The target is an OmpA family protein from Flavobacteriaceae.

Target sequence: MNGTEGSKVEVASHTDSRGSRTSNQALSERRAQSVANYLISKGINSSRIVANGYGETRLKNRCADGVSCTEREHRANRRTEFRLINN

Starting minibinder: QRITITFTANDDPAEDKPEDGFDEEEIIELLLEFALPLAKEARRAARSGNKAALKLLIEFYQALAIALYDFMKKRKKKKKKKKK

Here is the predicted structure of the unmutated complex.
Amino acid sequence: MNGTEGSKVEVASHTDSRGSRTSNQALSERRAQSVANYLISKGINSSRIVANGYGETRLKNRCADGVSCTEREHRANRRTEFRLINN
Amino acid sequence: QRITITFTANDDPAEDKPEDGFDEEEIIELLLEFALPLAKEARRAARSGNKAALKLLIEFYQALAIALYDFMKKRKKKKKKKKK
């Protein structure tokens, strides 16, 4: 709109690998959406913000199913990212 | 060419409240983690004349300011009621 050609923000939430993939996907989607909805309620145009949950599909380390890891290593995967996208 | 700038905040969610997403205090803490990186990008956008990026970043700062003000008002009302 008004000269902003494709600039958007993605709120991307991720879980660690513990729990079911379905539960983690749903959780991450709800978390990302809660942040996006909050920002929209504070004045960000809904056309400029998207929310995506990725569950455990984008781990930052080797801590997938079947791998024993510390809580610190799991915490590295529990994250929310704010991605500014400019085309 | 597409440009993607990523800011990351690690989540430490209450272990037994996954179904509602983040509450307001958790969202405020998350947004504060992004405040400095966003300011750096806004300065870059301003200096390079990238009006589209600057406008988007200003919109996010305006939303953050409103959120903080609203949140502080809620805490002020609690203090006044308790103090007096």

Every structure and outcome here is computed rather than measured, so read each effect on binding as a prediction.

Q: Is it true that R2E in the binder leaves predicted binding unaffected?

A: No, predicted binding rises. Arg2, in the binder's opening loop, rests against target Ile85, whereas Glu2 forms a salt bridge with target Arg83. Pairing opposite charges probably explains the gain, and this becomes the working design.

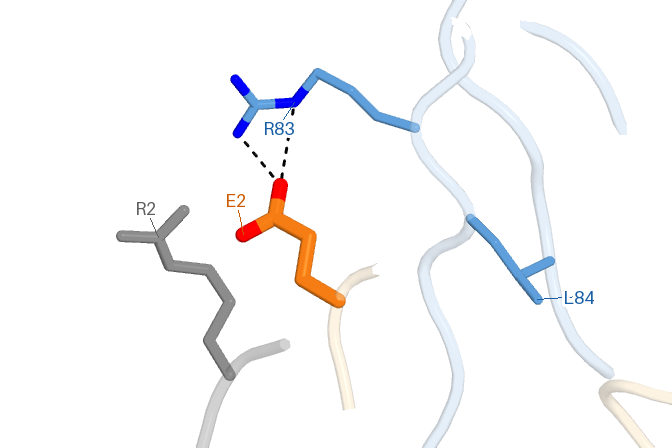
R2E near target Arg83 and Leu84, with the old side chain gray, the new one orange and target residues blue. Dashes in these pictures mark polar contacts in a single prediction; the text counts only contacts that most of the models share.

Q: Does F34Q strengthen the binder's modelled hold on the target?

A: No, modelled binding gets much weaker. Both side chains reach target Phe82 from the binder's first helix, but polar glutamine is probably a poor replacement for an aromatic ring there. Binder Leu38 also loses contact with that target residue. Phe34 stays.

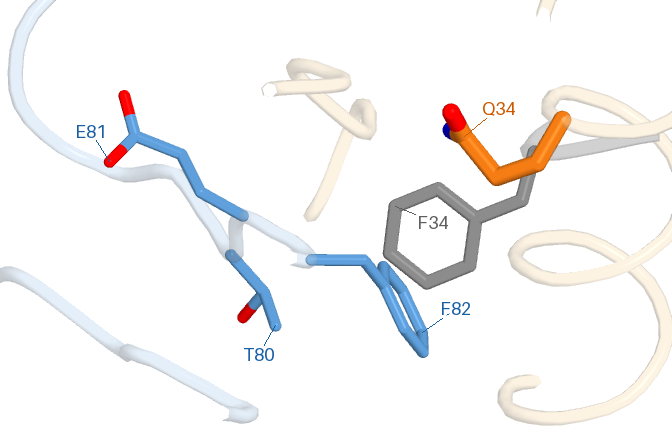
F34Q beside target Thr80, Glu81 and Phe82.

Q: What's the predicted binding outcome of A63M?

A: An improvement. In the second helix, Ala63 touches target Lys42 and Ile44, while Met63 keeps only Ile44. The longer nonpolar side chain may fit that hydrophobic spot better, though binder Asp11 also gains hydrogen bonds to target Thr80. A63M joins the working design.

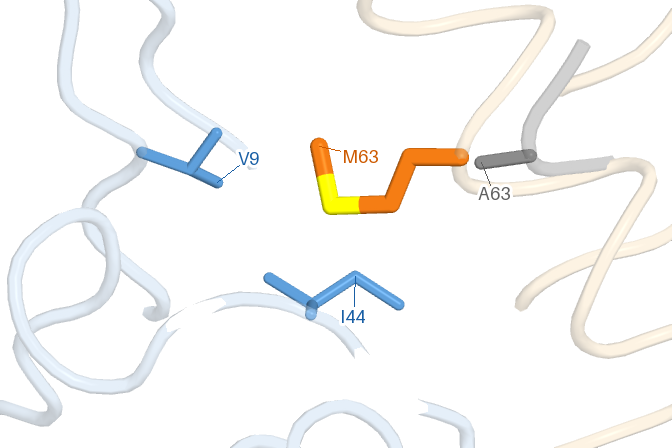
A63M with target Val9 and Ile44.

Q: Is the design with E59D and I66M expected to bind less well than the working design?

A: Yes, less well. In the second helix, position 59 only grazes the target before and after, and position 66 loses its faint contact with target Lys42. Binder Asp12 also loses its distant salt bridge to target Arg78. The local contacts explain little, and neither substitution is kept.

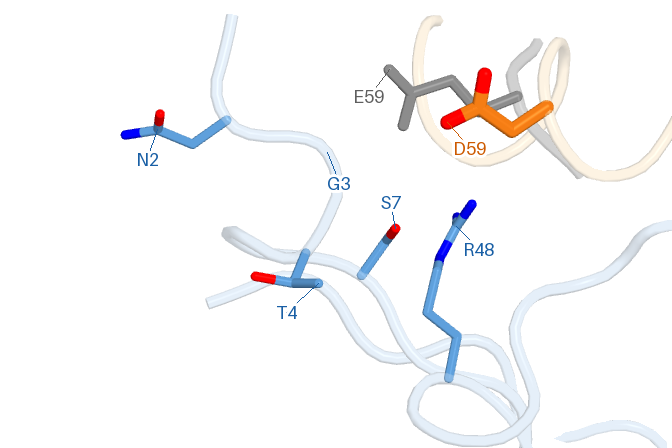
E59D among target Asn2, Gly3, Thr4, Ser7 and Arg48.

Q: Can you tell me whether E24Q with L57M compromises predicted binding?

A: It does, severely. Gln24, in the first helix, still lies against target Tyr38 but lacks the hydrogen bond Glu24 makes to it. Met57, in the second, meets target Leu84 more fully than leucine does. The lost bond is a plausible cause, though neither substitution is tested alone. Both are dropped.

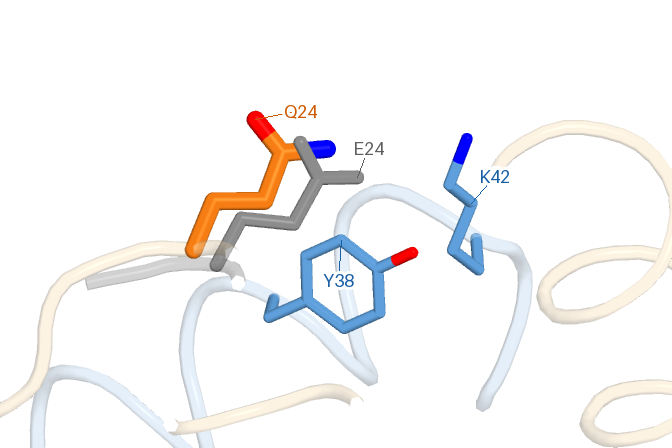
E24Q beside target Tyr38 and Lys42.

Q: Is it true that K55R makes no difference to computed binding?

A: Yes, essentially none. Neither side chain makes a lasting target contact from this second-helix position, and the charge is unchanged. The working design keeps Lys55.

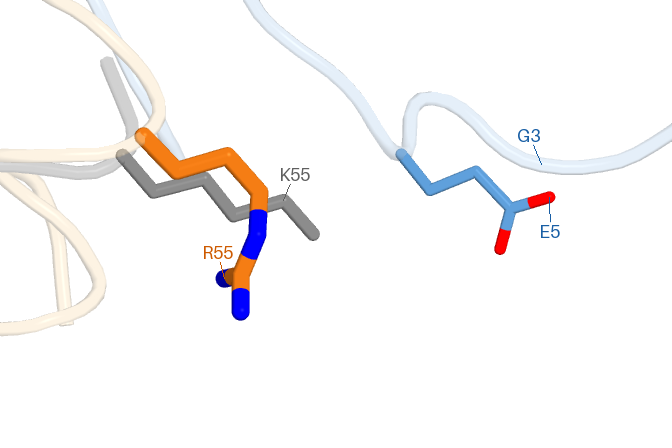
K55R with target Gly3 and Glu5.

Q: Do A9D and D11S together strengthen the predicted hold?

A: No, it gets much weaker. In the binder's strand, Ala9 pairs backbone to backbone with target Thr80, but Asp9 pairs with target Arg78. Ser11, in the following loop, lacks Asp11's hydrogen bonds to target Thr80. Binder Ile5 and Phe7 lose their backbone partners too, suggesting that the strand slips out of register. Neither substitution is kept.

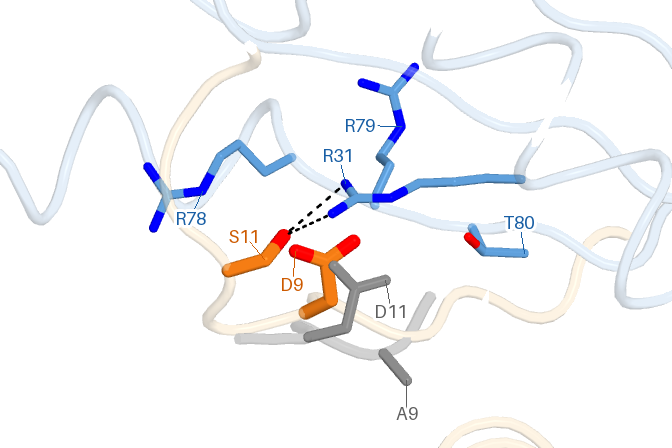
A9D and D11S with target Arg31, Arg78, Arg79 and Thr80.

Q: What's the modelled binding outcome of G21A with A67V?

A: An improvement. Loop position 21 only brushes target Arg30, Arg31 and Ser34 either way. In the second helix, Ala67 scarcely reaches the target, while Val67 nestles against its Tyr38, Leu39, Lys42 and Ile44. Filling this largely nonpolar patch may help, as may stiffening the loop, but the effects cannot be separated. Both enter the working design.

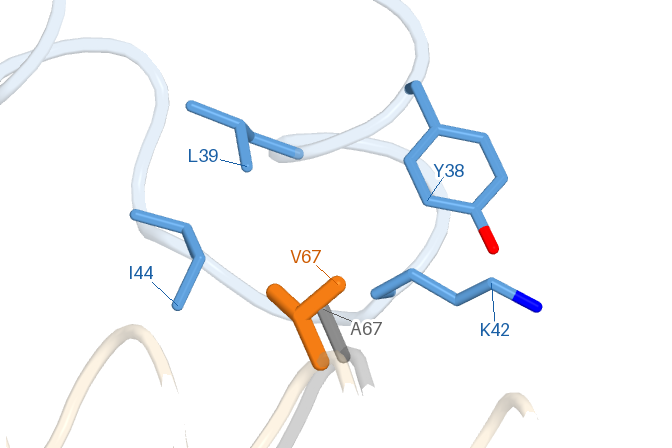
A67V among target Tyr38, Leu39, Lys42 and Ile44.

Q: Is the N10P design predicted to bind less well than the working design?

A: Yes, far less well. At the strand's end, Asn10 hydrogen-bonds to the backbone of target Arg75, Ala76 and Arg78. Proline cannot donate hydrogen bonds and makes no stable contact, which probably explains the drop. Binder Asp11 also loses its backbone pairing with target Arg78. Asn10 stays.

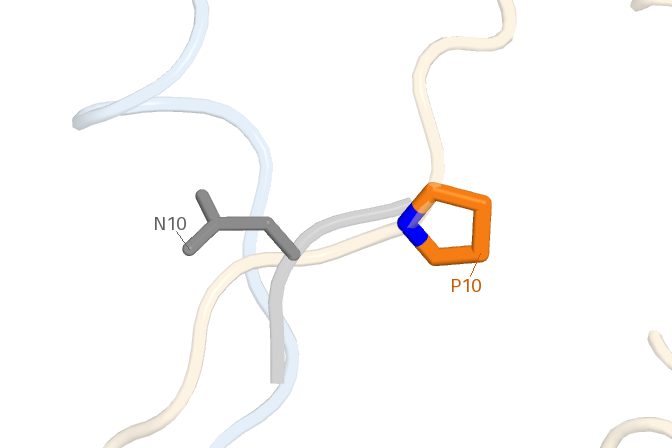
N10P, with no target residue close enough to draw.

Q: Can you tell me whether D20Q with I28K compromises modelled binding?

A: Yes, badly. Loop residue 20 keeps its backbone hydrogen bond to target Arg31 but stops touching target Leu27. In the first helix, Lys28 meets target Tyr38 as isoleucine does, yet binder Glu24 loses its hydrogen bond to that tyrosine. A more positive binder may suit this basic surface poorly. Both are discarded.

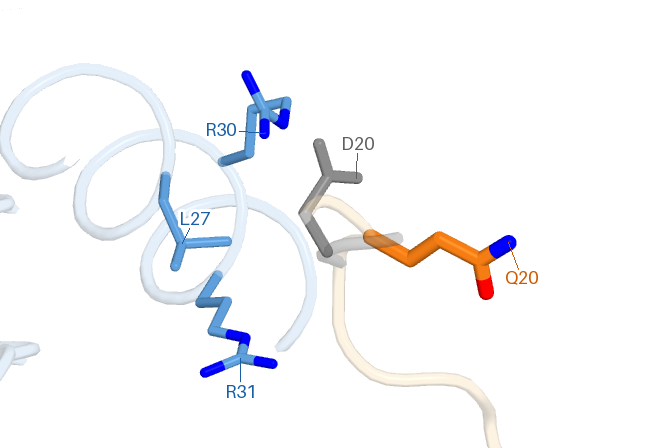
D20Q near target Leu27, Arg30 and Arg31.

Q: Is it true that Q62I leaves predicted binding unaffected?

A: Yes, essentially unaffected. Neither glutamine nor isoleucine engages the target from this second-helix position, so the added nonpolar surface apparently finds no partner. Gln62 remains.

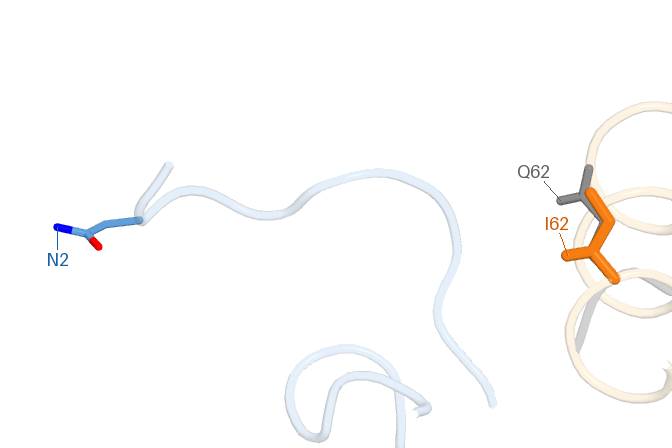
Q62I with target Asn2.

Q: Do E24D and E59F strengthen the computed hold on the target?

A: No, it gets weaker. The shorter Asp24 lacks Glu24's hydrogen bond to target Tyr38 and salt bridge to target Lys42. Phe59 trades the hydrogen bonds Glu59 now makes to target Ser7 for packing against target Thr4, Ser7, Lys8, Val9 and Arg48. That packing apparently fails to repay the polar losses, and both glutamates stay.

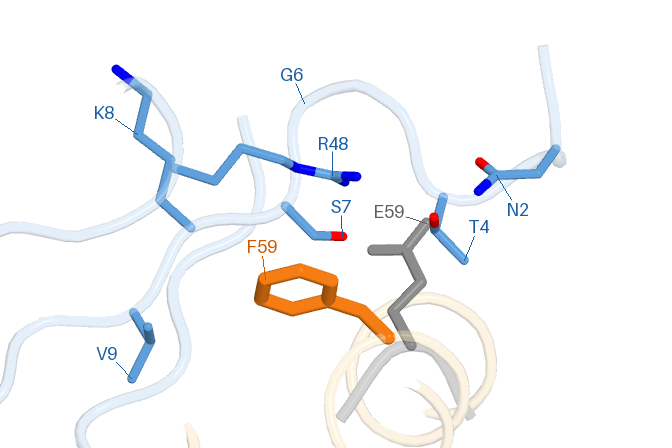
E59F among target Asn2, Thr4, Gly6, Ser7, Lys8, Val9 and Arg48.

Q: What's the predicted binding outcome of L31R?

A: A large reduction. Leu31, in the first helix, sits against target Phe82. The arginine design cannot be placed reliably on the target, so its contacts are unknown, but burying a charge in this hydrophobic patch would probably be costly. Leu31 stays.

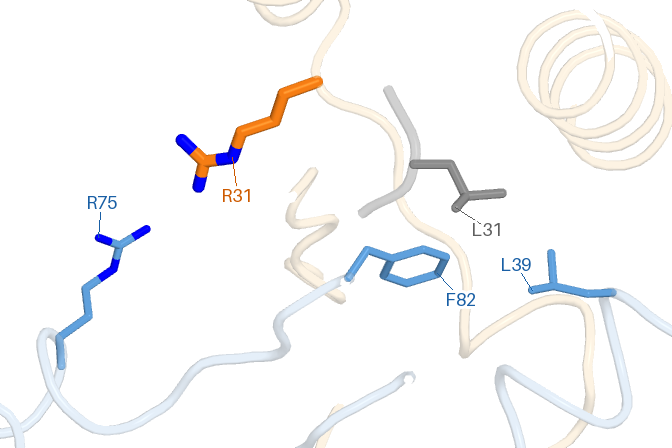
L31R overlaid on the working design's pose, with target Leu39, Arg75 and Phe82.

Q: Is the design with A9M and L56P expected to bind less well than the working design?

A: Yes, far less well. Met9 loses the backbone pairing with target Thr80. Leu56 touches target Ser7, Leu84, Ile85 and Asn86, whereas Pro56 keeps only Asn86 and may distort the second helix. Either substitution could be responsible, and neither is kept.

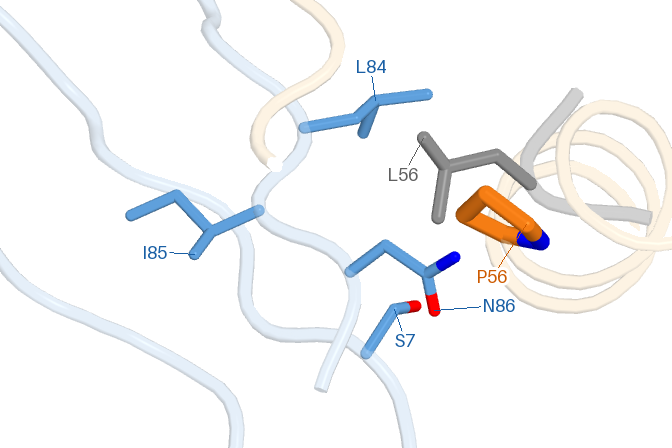
L56P beside target Ser7, Leu84, Ile85 and Asn86.

Q: Can you tell me whether A52E with L56F compromises predicted binding?

A: Yes, greatly. Ala52, in the second helix, has no lasting target contact, while Leu56 lies against the end of the target's last strand. Phenylalanine may be too bulky there, but this design yields no trustworthy arrangement to check, and Glu52 could also contribute. The working design is unchanged.

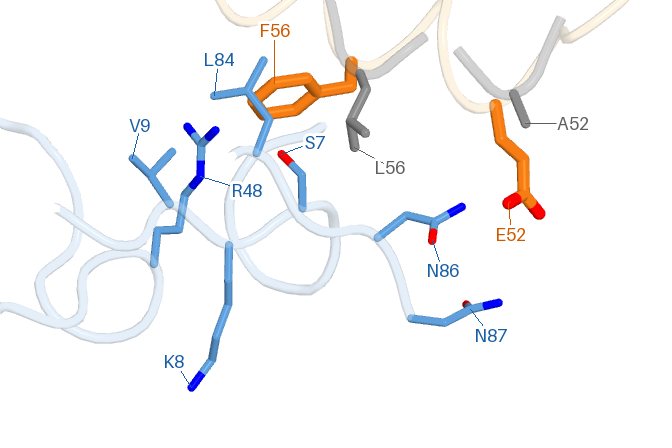
A52E and L56F overlaid on the working design's pose, with target Ser7, Lys8, Val9, Arg48, Leu84, Asn86 and Asn87.

Q: Is it true that F7N with F60M leaves modelled binding unaffected?

A: No, modelled binding drops sharply. Phe7, in the strand, pairs with the backbone of target Phe82 and leans on target Leu84. Asn7 pairs with target Thr80 instead, and the binder shifts. In the second helix, Met60 retains Phe60's contacts with target Phe82 and Leu84. Losing either ring may loosen the packing that sets the strand's register. Both phenylalanines stay.

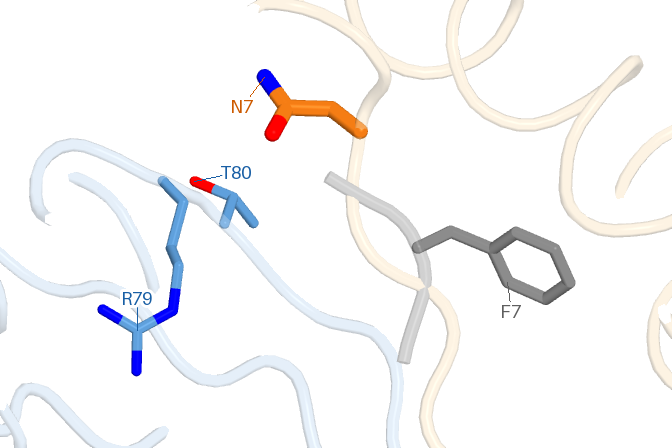
F7N near target Arg79 and Thr80, with the working design overlaid on the new pose.

The best design overall carries R2E, G21A, A63M and A67V, and is predicted to bind far better than the start, with a confidently modelled interface.

Final sequence: QEITITFTANDDPAEDKPEDAFDEEEIIELLLEFALPLAKEARRAARSGNKAALKLLIEFYQMLAIVLYDFMKKRKKKKKKKKK

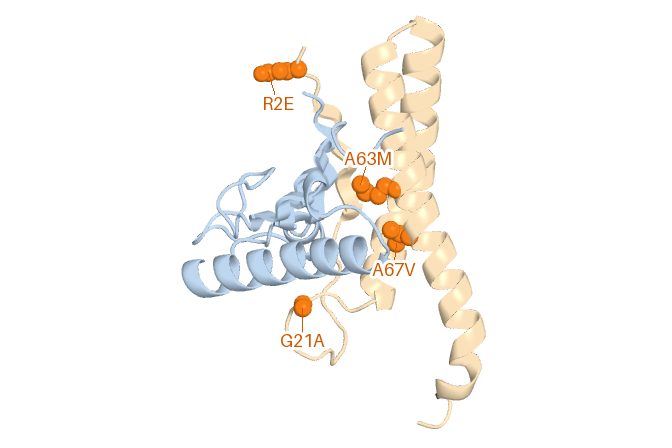
The final complex, with the target pale blue, the binder pale orange and side chains that differ from the start as orange spheres.

So what does this target want? The predictions favor a binder strand paired in register with target Arg78 through Asn86, using Ile3, Ile5, Phe7, a small Ala9 and the hydrogen-bonding Asn10 and Asp11. They favor hydrophobic binder residues around target Phe82 and Leu84, namely Leu31, Phe34, Leu56 and Phe60, and nonpolar side chains larger than alanine at binder positions 63 and 67, near target Ile44. Glutamate is favored at binder position 2, near target Arg83, and at 24, where it reaches target Tyr38 and Lys42.

They disfavor polar or charged side chains against target Phe82, proline at binder position 10, and changes that slide the strand. Substitutions at the non-contacting binder positions 55 and 62 offer no predicted gain. Among the preferred residues, only those at binder positions 2, 10, 31, 34 and 63 are tested singly, so hold the other lessons more loosely.